Student: The target is a glutaredoxin family protein from a Dehalococcoidia bacterium: MTDPDVVVYTQPHCAACSQVEHFLESRGVPFTLYDVSQDVAALNEIVSRGYMGTPVTRVGDRWVAGFRRKELESLLHDR

The starting antibody Fv, numbered sequentially along each chain, is: VH: EVQLLESGGGLVQPGGSLRLSCAASGFTISENPMNWVRQAPGKGLEWVSSIYGGDGSPYYADSVKGRFTISRDNSKNTLYLQMNSLRAEDTAVYYCAGFDAEDEEMVWGQGTTVTVSS VL: DIQMTQSPSSLSASVGDRVTITCRSSQRIFVFVNWYQQKPGKAPKLLIFVLSRRQSGVPSRFRGSGSETDFTLTISGLQPEDSATYYCQQNGGFPYTFGGGTKVEIK

The predicted pose of the binder on its target:
Amino acid sequence: MTDPDVVVYTQPHCAACSQVEHFLESRGVPFTLYDVSQDVAALNEIVSRGYMGTPVTRVGDRWVAGFRRKELESLLHDR
Amino acid sequence: EVQLLESGGGLVQPGGSLRLSCAASGFTISENPMNWVRQAPGKGLEWVSSIYGGDGSPYYADSVKGRFTISRDNSKNTLYLQMNSLRAEDTAVYYCAGFDAEDEEMVWGQGTTVTVSS
Amino acid sequence: DIQMTQSPSSLSASVGDRVTITCRSSQRIFVFVNWYQQKPGKAPKLLIFVLSRRQSGVPSRFRGSGSETDFTLTISGLQPEDSATYYCQQNGGFPYTFGGGTKVEIK
């Protein structure tokens, strides 16, 4: 495995966030979690890119809002 | 100067189709979230659809899912809303709006009117 | 879907007054609430995003606050140009939803 390049921006009480995390875990994909409720810099990063909610997942330099299973599978496959 | 200009509205019969366009200048649609928001006569705002930068992931309100398709042409810096199977309740002014993430500023067009009537 | 219940539907106030508009969401949405101003015949204008952040150029008399399910827009020192309809919007989860709007009139 190369260094992880998958990041998930999450928050507490977010069902879709849990779905992304479980999806990545079930596929053995290493990822870095940022809880935007505890990390203002992480919140600012997604807001500065126009994402005004969670989850937001970054795979390499590509971004996905919400839990979009097929899109996540595609991005992970192409890596 | 950032501008969004909608076009393509008009009068159409129920079951008909229209394609709305939103031409952007001074603003790159491929890098920023783009939205369609509508407002029926005398009513409040209703979110219709969004498309996010990068991969172009589309999102829809339940009321239009399966009938409307949001898309963009990055080479023309233009956002589209293909509206099929139109219903009377789709009658509204349709606004395109984009969030300029760099300046943290939302930009709106002036709207285009769609009237669905027999 | 997350419903936004906005109140009041209309209000009338004098220049200089403090005006408070509220929205309640049917589910927790943390800080992901926007507020918009719309004048007749015009497109909406974003005032506040991410709960309390003013868009560039928005006067400091506009303040957003709240937590989890209860959110407010406060206008301190109402001005004549603030006559408009105000909408909240949640974007903590798709589909995004707006409140029903609050028409603010100047006496």
């Amino acid at each position: 495995m190369t260094d992880p390049d998958v990041v998930v921006y999450t928050q507490p009480h977010c069902a879709a966030c849990s779905q992304v995390e479980h999806f990545l875990e079930s596929r053995g994909v290493p990822f870095t979690l940022y809880d935007v409720s505890q990390d203002v810099a992480a919140l600012n990063e997604i807001v500065s890119r126009g994402y005004m909610g969670t989850p937001v997942t970054r795979v390499g330099d590509r971004w996905v809002a919400g839990f979009r299973r097929k899109e996540l599978e595609s991005l992970l496959h192409d890596r | 100067e950032v501008q969004l200009l909608e076009s393509g509205g008009g009068l159409v019969q129920p079951g008909g189709s229209l394609r709305l366009s939103c031409a952007a200048s001074g603003f790159t649609i491929s890098e920023n979230p783009m939205n369609w928001v509508r407002q029926a006569p005398g009513k409040g705002l209703e979110w219709v659809s969004s498309i996010y930068g990068g991969d172009g992931s589309p999102y829809y309100a339940d009321s239009v899912k399966g009938r409307f398709t949001i898309s963009r042409d990055n080479s023309k810096n233009t956002l589209y809303l293909q509206m099929n199977s139109l219903r009377a309740e789709d009658t509204a002014v349709y606004y395109c709006a984009g969030f300029d993430a760099e300046d943290e500023e939302m930009v709106w067009g002036q709207g285009t009117t769609v009237t669905v009537s027999s | 879907d997350i419903q936004m219940t906005q109140s009041p539907s209309s209000l009338s106030a004098s220049v200089g007054d403090r005006v408070t508009i509220t929205c309640r969401s049917s589910q927790r949405i943390f800080v992901f609430v926007n507020w918009y101003q719309q004048k007749p015949g015009k497109a909406p204008k974003l005032l506040i995003f991410v709960l309390s952040r003013r868009q560039s150029g928005v006067p400091s008399r506009f303040r957003g606050s709240g937590s989890e399910t209860d959110f407010t827009l406060t206008i301190s020192g109402l001005q004549p140009e603030d006559s408009a309809t105000y909408y909240c919007q949640q974007n903590g989860g798709f589909p995004y939803t707006f409140g029903g709007g609050t028409k603010v009139e100047i006496k």

Tutor: The structures and outcomes we discuss are computed rather than measured, so real binding may differ.

Student: Were the binder to carry VH Y59R and VL F32I, how would it fare against the starting design?

Tutor: Likely worse, so the start remains the running best. VH Y59 hydrogen-bonds to target R68 and the A65 backbone, while VL F32 rests against target L43, M52, G53 and T54. Losing either ring could matter, but the mutant cannot be placed reliably.

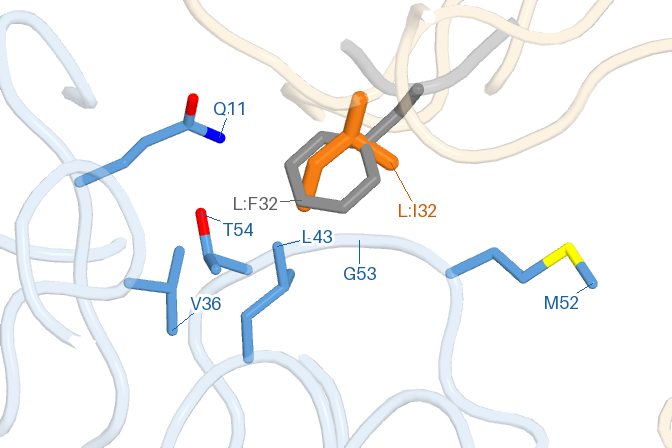
VL F32I is shown near target L43, M52, G53 and T54, with the old side chain gray, the new one orange and the target's residues blue. Throughout, dashed lines are the polar contacts of just the one model drawn; the description keeps to bonds found in a majority of the models.

Student: Does VH Y52Q with VL N34G cost us any binding?

Tutor: Yes, a loss is predicted. VH Y52 lies against target Y51, and VL N34 only grazes target M52. Giving up the contact between tyrosines is a plausible cause, though the mutant's position is too uncertain to tell.

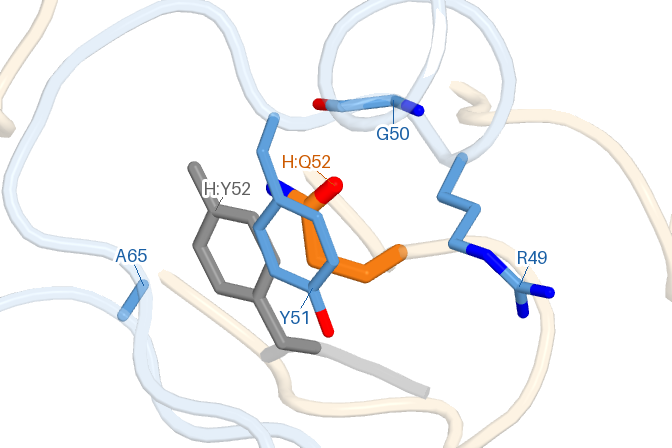
VH Y52Q is shown with target R49, G50, Y51 and A65.

Student: I'm deciding whether to order VH F99W with VH E104L. Does it bind better or worse?

Tutor: Better, by prediction, and it becomes the running best. VH W99 keeps the phenylalanine's contacts with target G50 and M52 and adds a hydrogen bond to the S48 backbone, which tryptophan's ring NH allows. VH E104 only brushes target V47, whereas leucine settles against S48. VH P33 also gains target R49, and VH Y52 gains A65. Either mutation, or both, could be responsible.

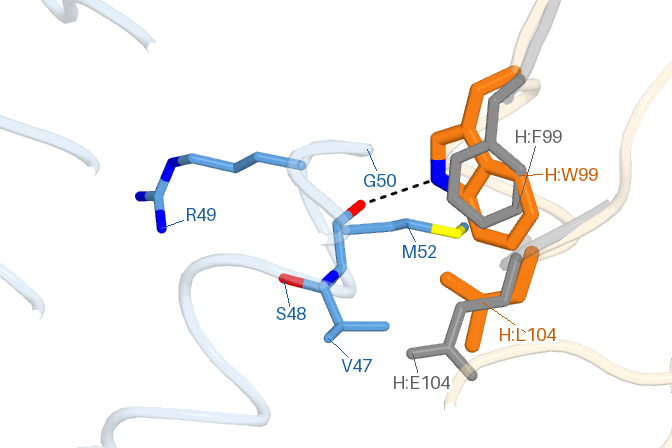
VH F99W and E104L are shown with target V47, S48, R49, G50 and M52.

Student: True or false: VH P58A with VH Y59L makes a weaker binder.

Tutor: False; predicted binding barely shifts, and neither is kept. VH 58 bonds to target R68 through its backbone, which alanine does too. Leucine at VH 59 loses the tyrosine's contact and hydrogen bond with target A65 but stays against R68. Elsewhere, VH S57 gains packing with target E71 and VL F30 loses Q11.

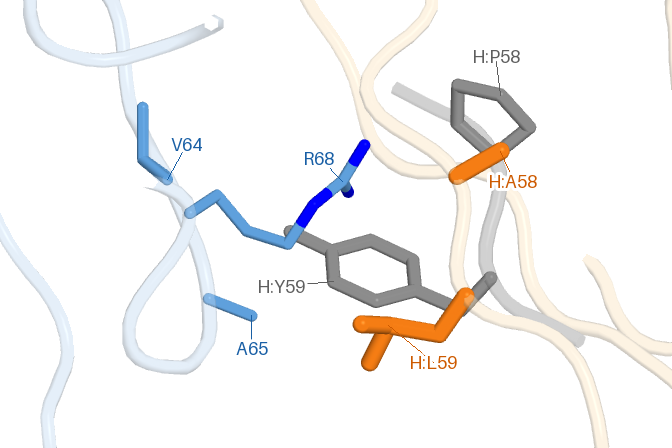
VH P58A and Y59L are shown with target V64, A65 and R68.

Student: Would VH P33V with VL F94N tighten or loosen the grip?

Tutor: It is expected to loosen it. VH P33 touches target R49 and G50, but valine keeps only G50. VL F94 leans on target A65, while the smaller, polar asparagine finds no lasting partner. Both sites lose packing, so neither takes the blame alone.

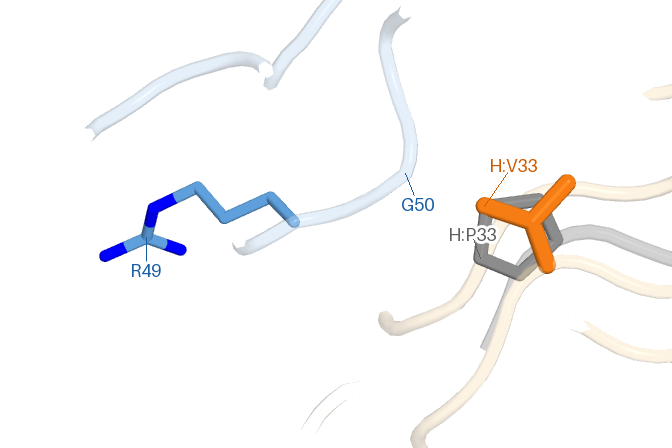
VH P33V is shown with target R49 and G50.

Student: How would VH Y59D with VH L104T fare against the running best?

Tutor: Likely worse. Aspartate at VH 59 forms a salt bridge with target R68 but gives up the contact and backbone hydrogen bond at A65. Threonine at VH 104 loses the leucine's hold on target S48, and VH P33 loses R49. The new charge pair apparently cannot repay those losses.

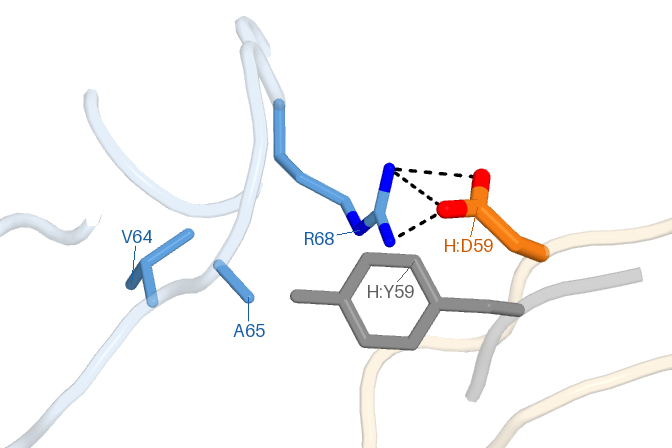
VH Y59D is shown with target V64, A65 and R68.

Student: Do VL F32L and VL N34S cost us anything?

Tutor: Yes, modelled binding falls. Where VL F32 spans target L43, M52, G53 and T54, leucine reaches only G53. Serine at VL 34 loses a faint touch on target M52, though VL V50 picks up L43. This patch seems to need the breadth of a ring as well as its hydrophobicity.

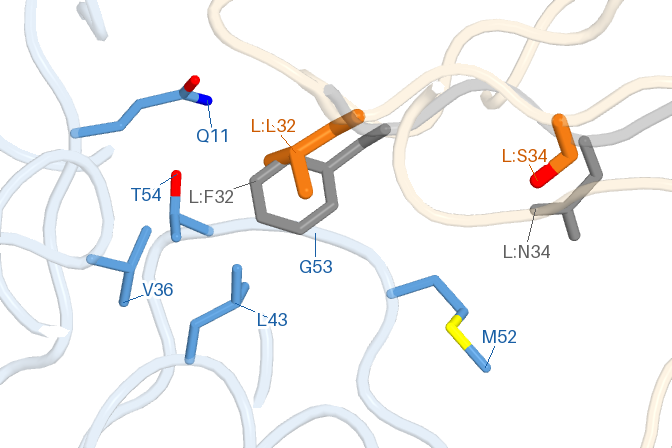
VL F32L and N34S are shown with target L43, M52, G53 and T54.

Student: If I order VL F32Y with VL G92Y, should I expect better or worse binding?

Tutor: Neither; it is predicted to be about the same, so the running best stands. The binder sits differently, however. VL Y32 keeps target M52, G53 and T54, trades L43 for Y51 and A65, and hydrogen-bonds to the P55 and G66 backbones. VL G92 skims target T54, whereas tyrosine there lies against A65 and bonds to its backbone and to R68. New hydrogen bonds in a rearranged interface need not bring a net gain.

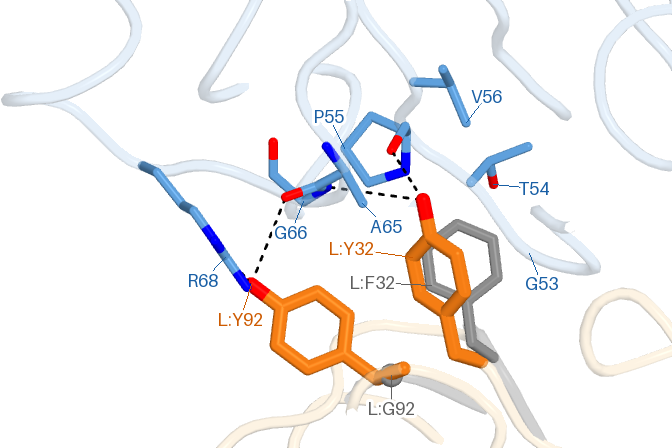
VL F32Y and G92Y are shown with target T54, P55, A65, G66 and R68, with the old binder laid onto the new pose.

Student: True or false: VH G54S with VL G92D weakens binding.

Tutor: False; it is predicted to strengthen, and both carry forward. Neither glycine offers much contact. VH S54 now meets target R62 and hydrogen-bonds with the W63 backbone, while VL D92 bonds to target Q11. VH G53 gains a backbone bond to target Y51 and VH W99 reaches R49, although VH P33 loses R49 and VH Y59 loses its A65 packing. Short polar side chains appear to suit these polar partners.

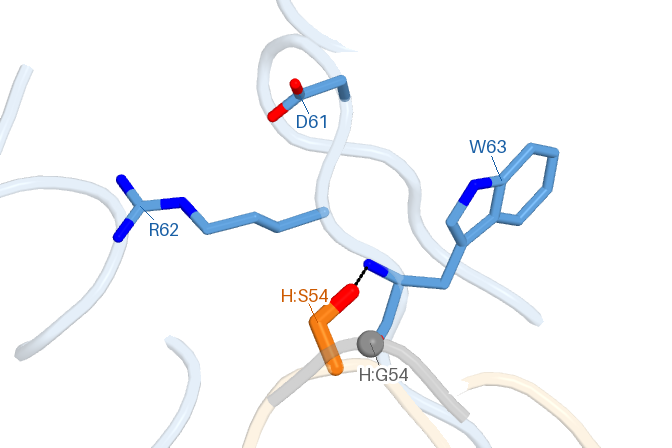
VH G54S is shown with target D61, R62 and W63.

Student: Would VH G53S with VL F32I tighten or loosen the grip?

Tutor: Loosen it greatly, the prediction says, leaving no dependable placement. In the running best, VH G53 bonds through its backbone to target Y51, and VL F32 covers the patch around target M52. Serine may disturb the loop, and isoleucine may cover too little. Both mutants containing VL F32I fare worse, but neither isolates it.

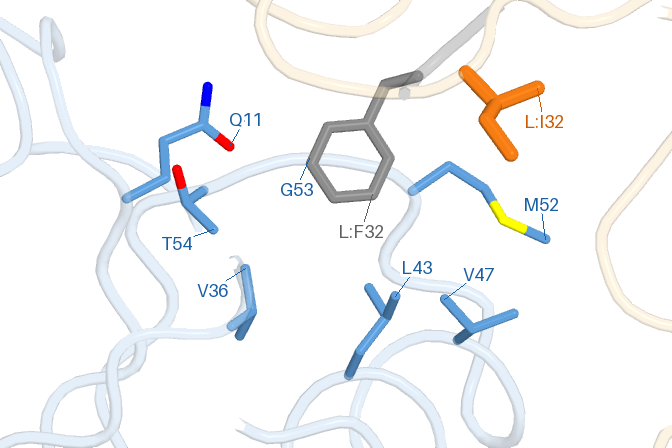
VL F32I is shown with target L43, M52, G53 and T54, with the mutant laid onto the earlier design's pose.

Student: Were the binder to carry VL N91S and VL G93D, how would it fare?

Tutor: Likely better, making this the running best. Serine at VL 91 keeps the asparagine's contact with target M52 and adds a hydrogen bond to its backbone, perhaps because the shorter side chain fits there. VL 93 has no stable target contact before or after, though an indirect contribution is possible.

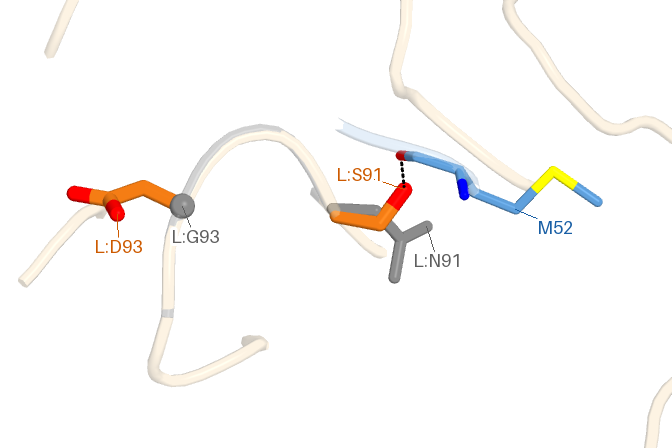
VL N91S and G93D are shown with target M52.

Student: Is there a cost to VH Y59R with VH W99Q?

Tutor: Yes, a large predicted loss. VH W99 lies across target S48, R49, G50 and M52 and bonds to the S48 backbone, while VH Y59 engages target A65 and R68. The mutant has no trustworthy bound structure, so I can only infer that glutamine covers too little and that arginine may repel target R68.

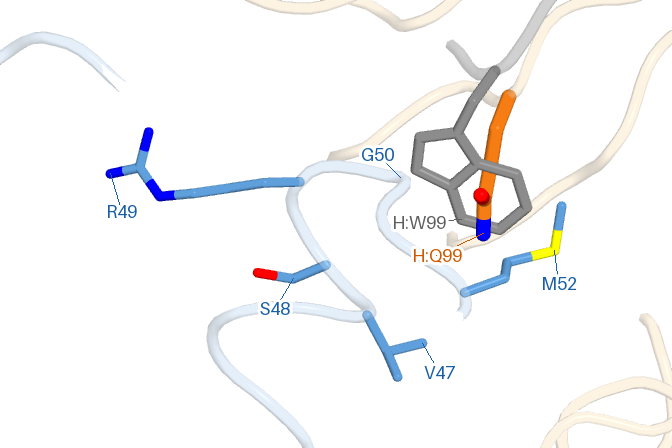
VH W99Q is shown with target S48, R49, G50 and M52.

Student: I'm considering ordering VH P58I with VL D92G. Is it better or worse than the running best?

Tutor: Worse; computed binding drops. Isoleucine preserves the backbone bond from VH 58 to target R68. Glycine at VL 92 loses the bond to target Q11 and merely brushes M52, G53 and T54. VH S54 also loses its backbone pairing with target W63. Those missing bonds may explain the drop.

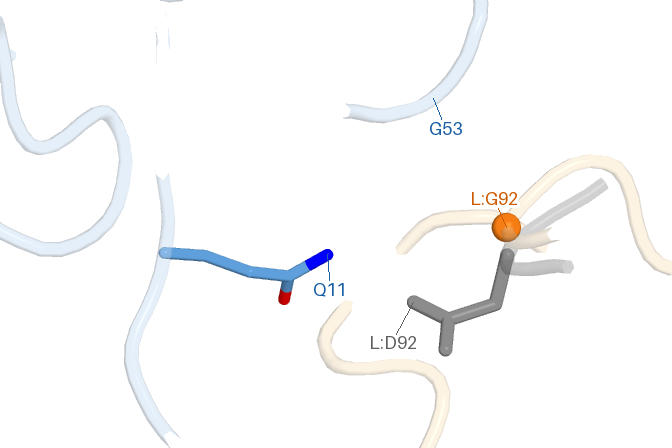
VL D92G is shown with target Q11 and G53.

Student: True or false: VH P58I with VH D100N makes a weaker binder.

Tutor: False; it is modelled as stronger and becomes the running best. VH 58 keeps its backbone bond to target R68, and VH 100 has no lasting target contact either way, so their own contacts don't explain the gain. Nearby VH S57 adds a bond to the target A65 backbone, possibly through a loop adjustment. This also points toward VL D92G as the previous mutant's liability.

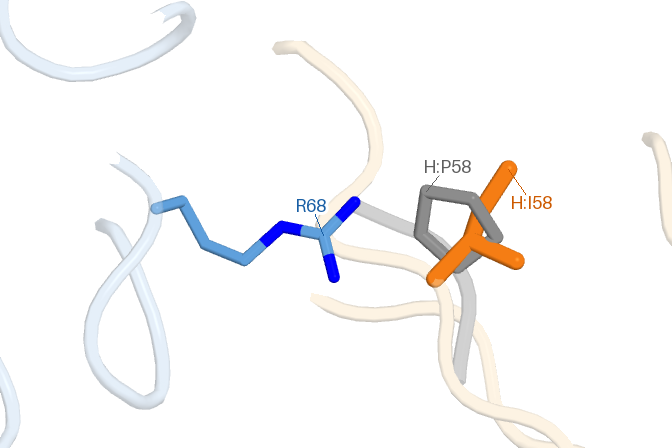
VH P58I is shown with target R68.

Student: Would VH A101T with VH E102K tighten or loosen the grip?

Tutor: It is predicted to loosen it sharply. VH A101 grazes target S48, whereas threonine rests against R49, and VL V31 gains target L43. Yet VH G53 loses its bond to target Y51, and VH S54 loses bonds to R62 and the W63 backbone. VH 102 has no regular partner in either form, though a positive charge may be unwelcome near the target's arginines.

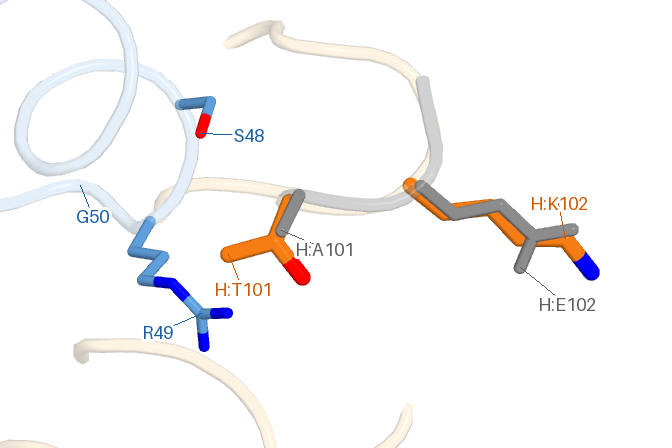
VH A101T and E102K are shown with target S48, R49 and G50.

Student: How would a binder with VH I29V and VH D103T fare?

Tutor: Likely worse than the running best. Neither position holds the target before or after, but VH S54 loses its hydrogen bond to target R62. An indirect effect on loop shape is possible; the contacts don't settle it.

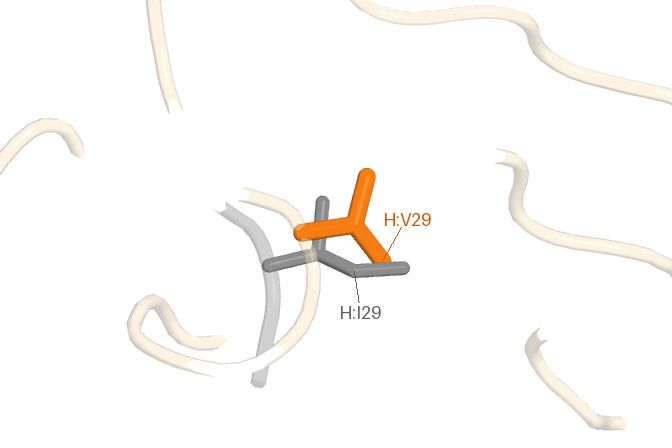
VH I29V is shown, with no target residue close enough to draw.

Student: Which design is best overall?

Tutor: The one carrying VH G54S, P58I, F99W, D100N and E104L with VL N91S, G92D and G93D. It is predicted to bind far better than the start, with a confidently modelled interface: VH: EVQLLESGGGLVQPGGSLRLSCAASGFTISENPMNWVRQAPGKGLEWVSSIYGSDGSIYYADSVKGRFTISRDNSKNTLYLQMNSLRAEDTAVYYCAGWNAEDLEMVWGQGTTVTVSS VL: DIQMTQSPSSLSASVGDRVTITCRSSQRIFVFVNWYQQKPGKAPKLLIFVLSRRQSGVPSRFRGSGSETDFTLTISGLQPEDSATYYCQQSDDFPYTFGGGTKVEIK

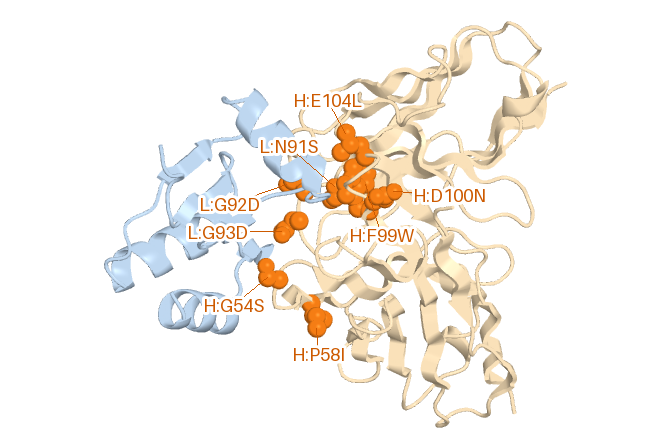
The whole final complex is shown with the target pale blue, the binder pale orange and side chains that differ from the start as orange spheres.

Student: What does this target want from a binder?

Tutor: The predictions favor broad aromatic side chains around target G50 and M52, with tryptophan at VH 99 and phenylalanine at VL 32. Beside them, VL F49 and V50 cover target V47, and VH L104 meets S48.

Around that core, they favor short polar side chains: VL S91 for the target M52 backbone, VL D92 for target Q11, and VH S54 for target R62 and W63, with VH D55 forming a salt bridge to R62. VH S57 and Y59 hold the target A65 backbone, though leucine at VH 59 is tolerated alongside VH P58A. VH 58 binds through its backbone and accepts different side chains.

Because the mutations come in pairs, the warnings are inferences. The predictions favor avoiding aliphatic replacements at VL 32, charges at VH 59, glutamine in place of the rings at VH 52 and 99, and changes, even away from the interface, that cost VH G53 and S54 their hydrogen bonds to the target.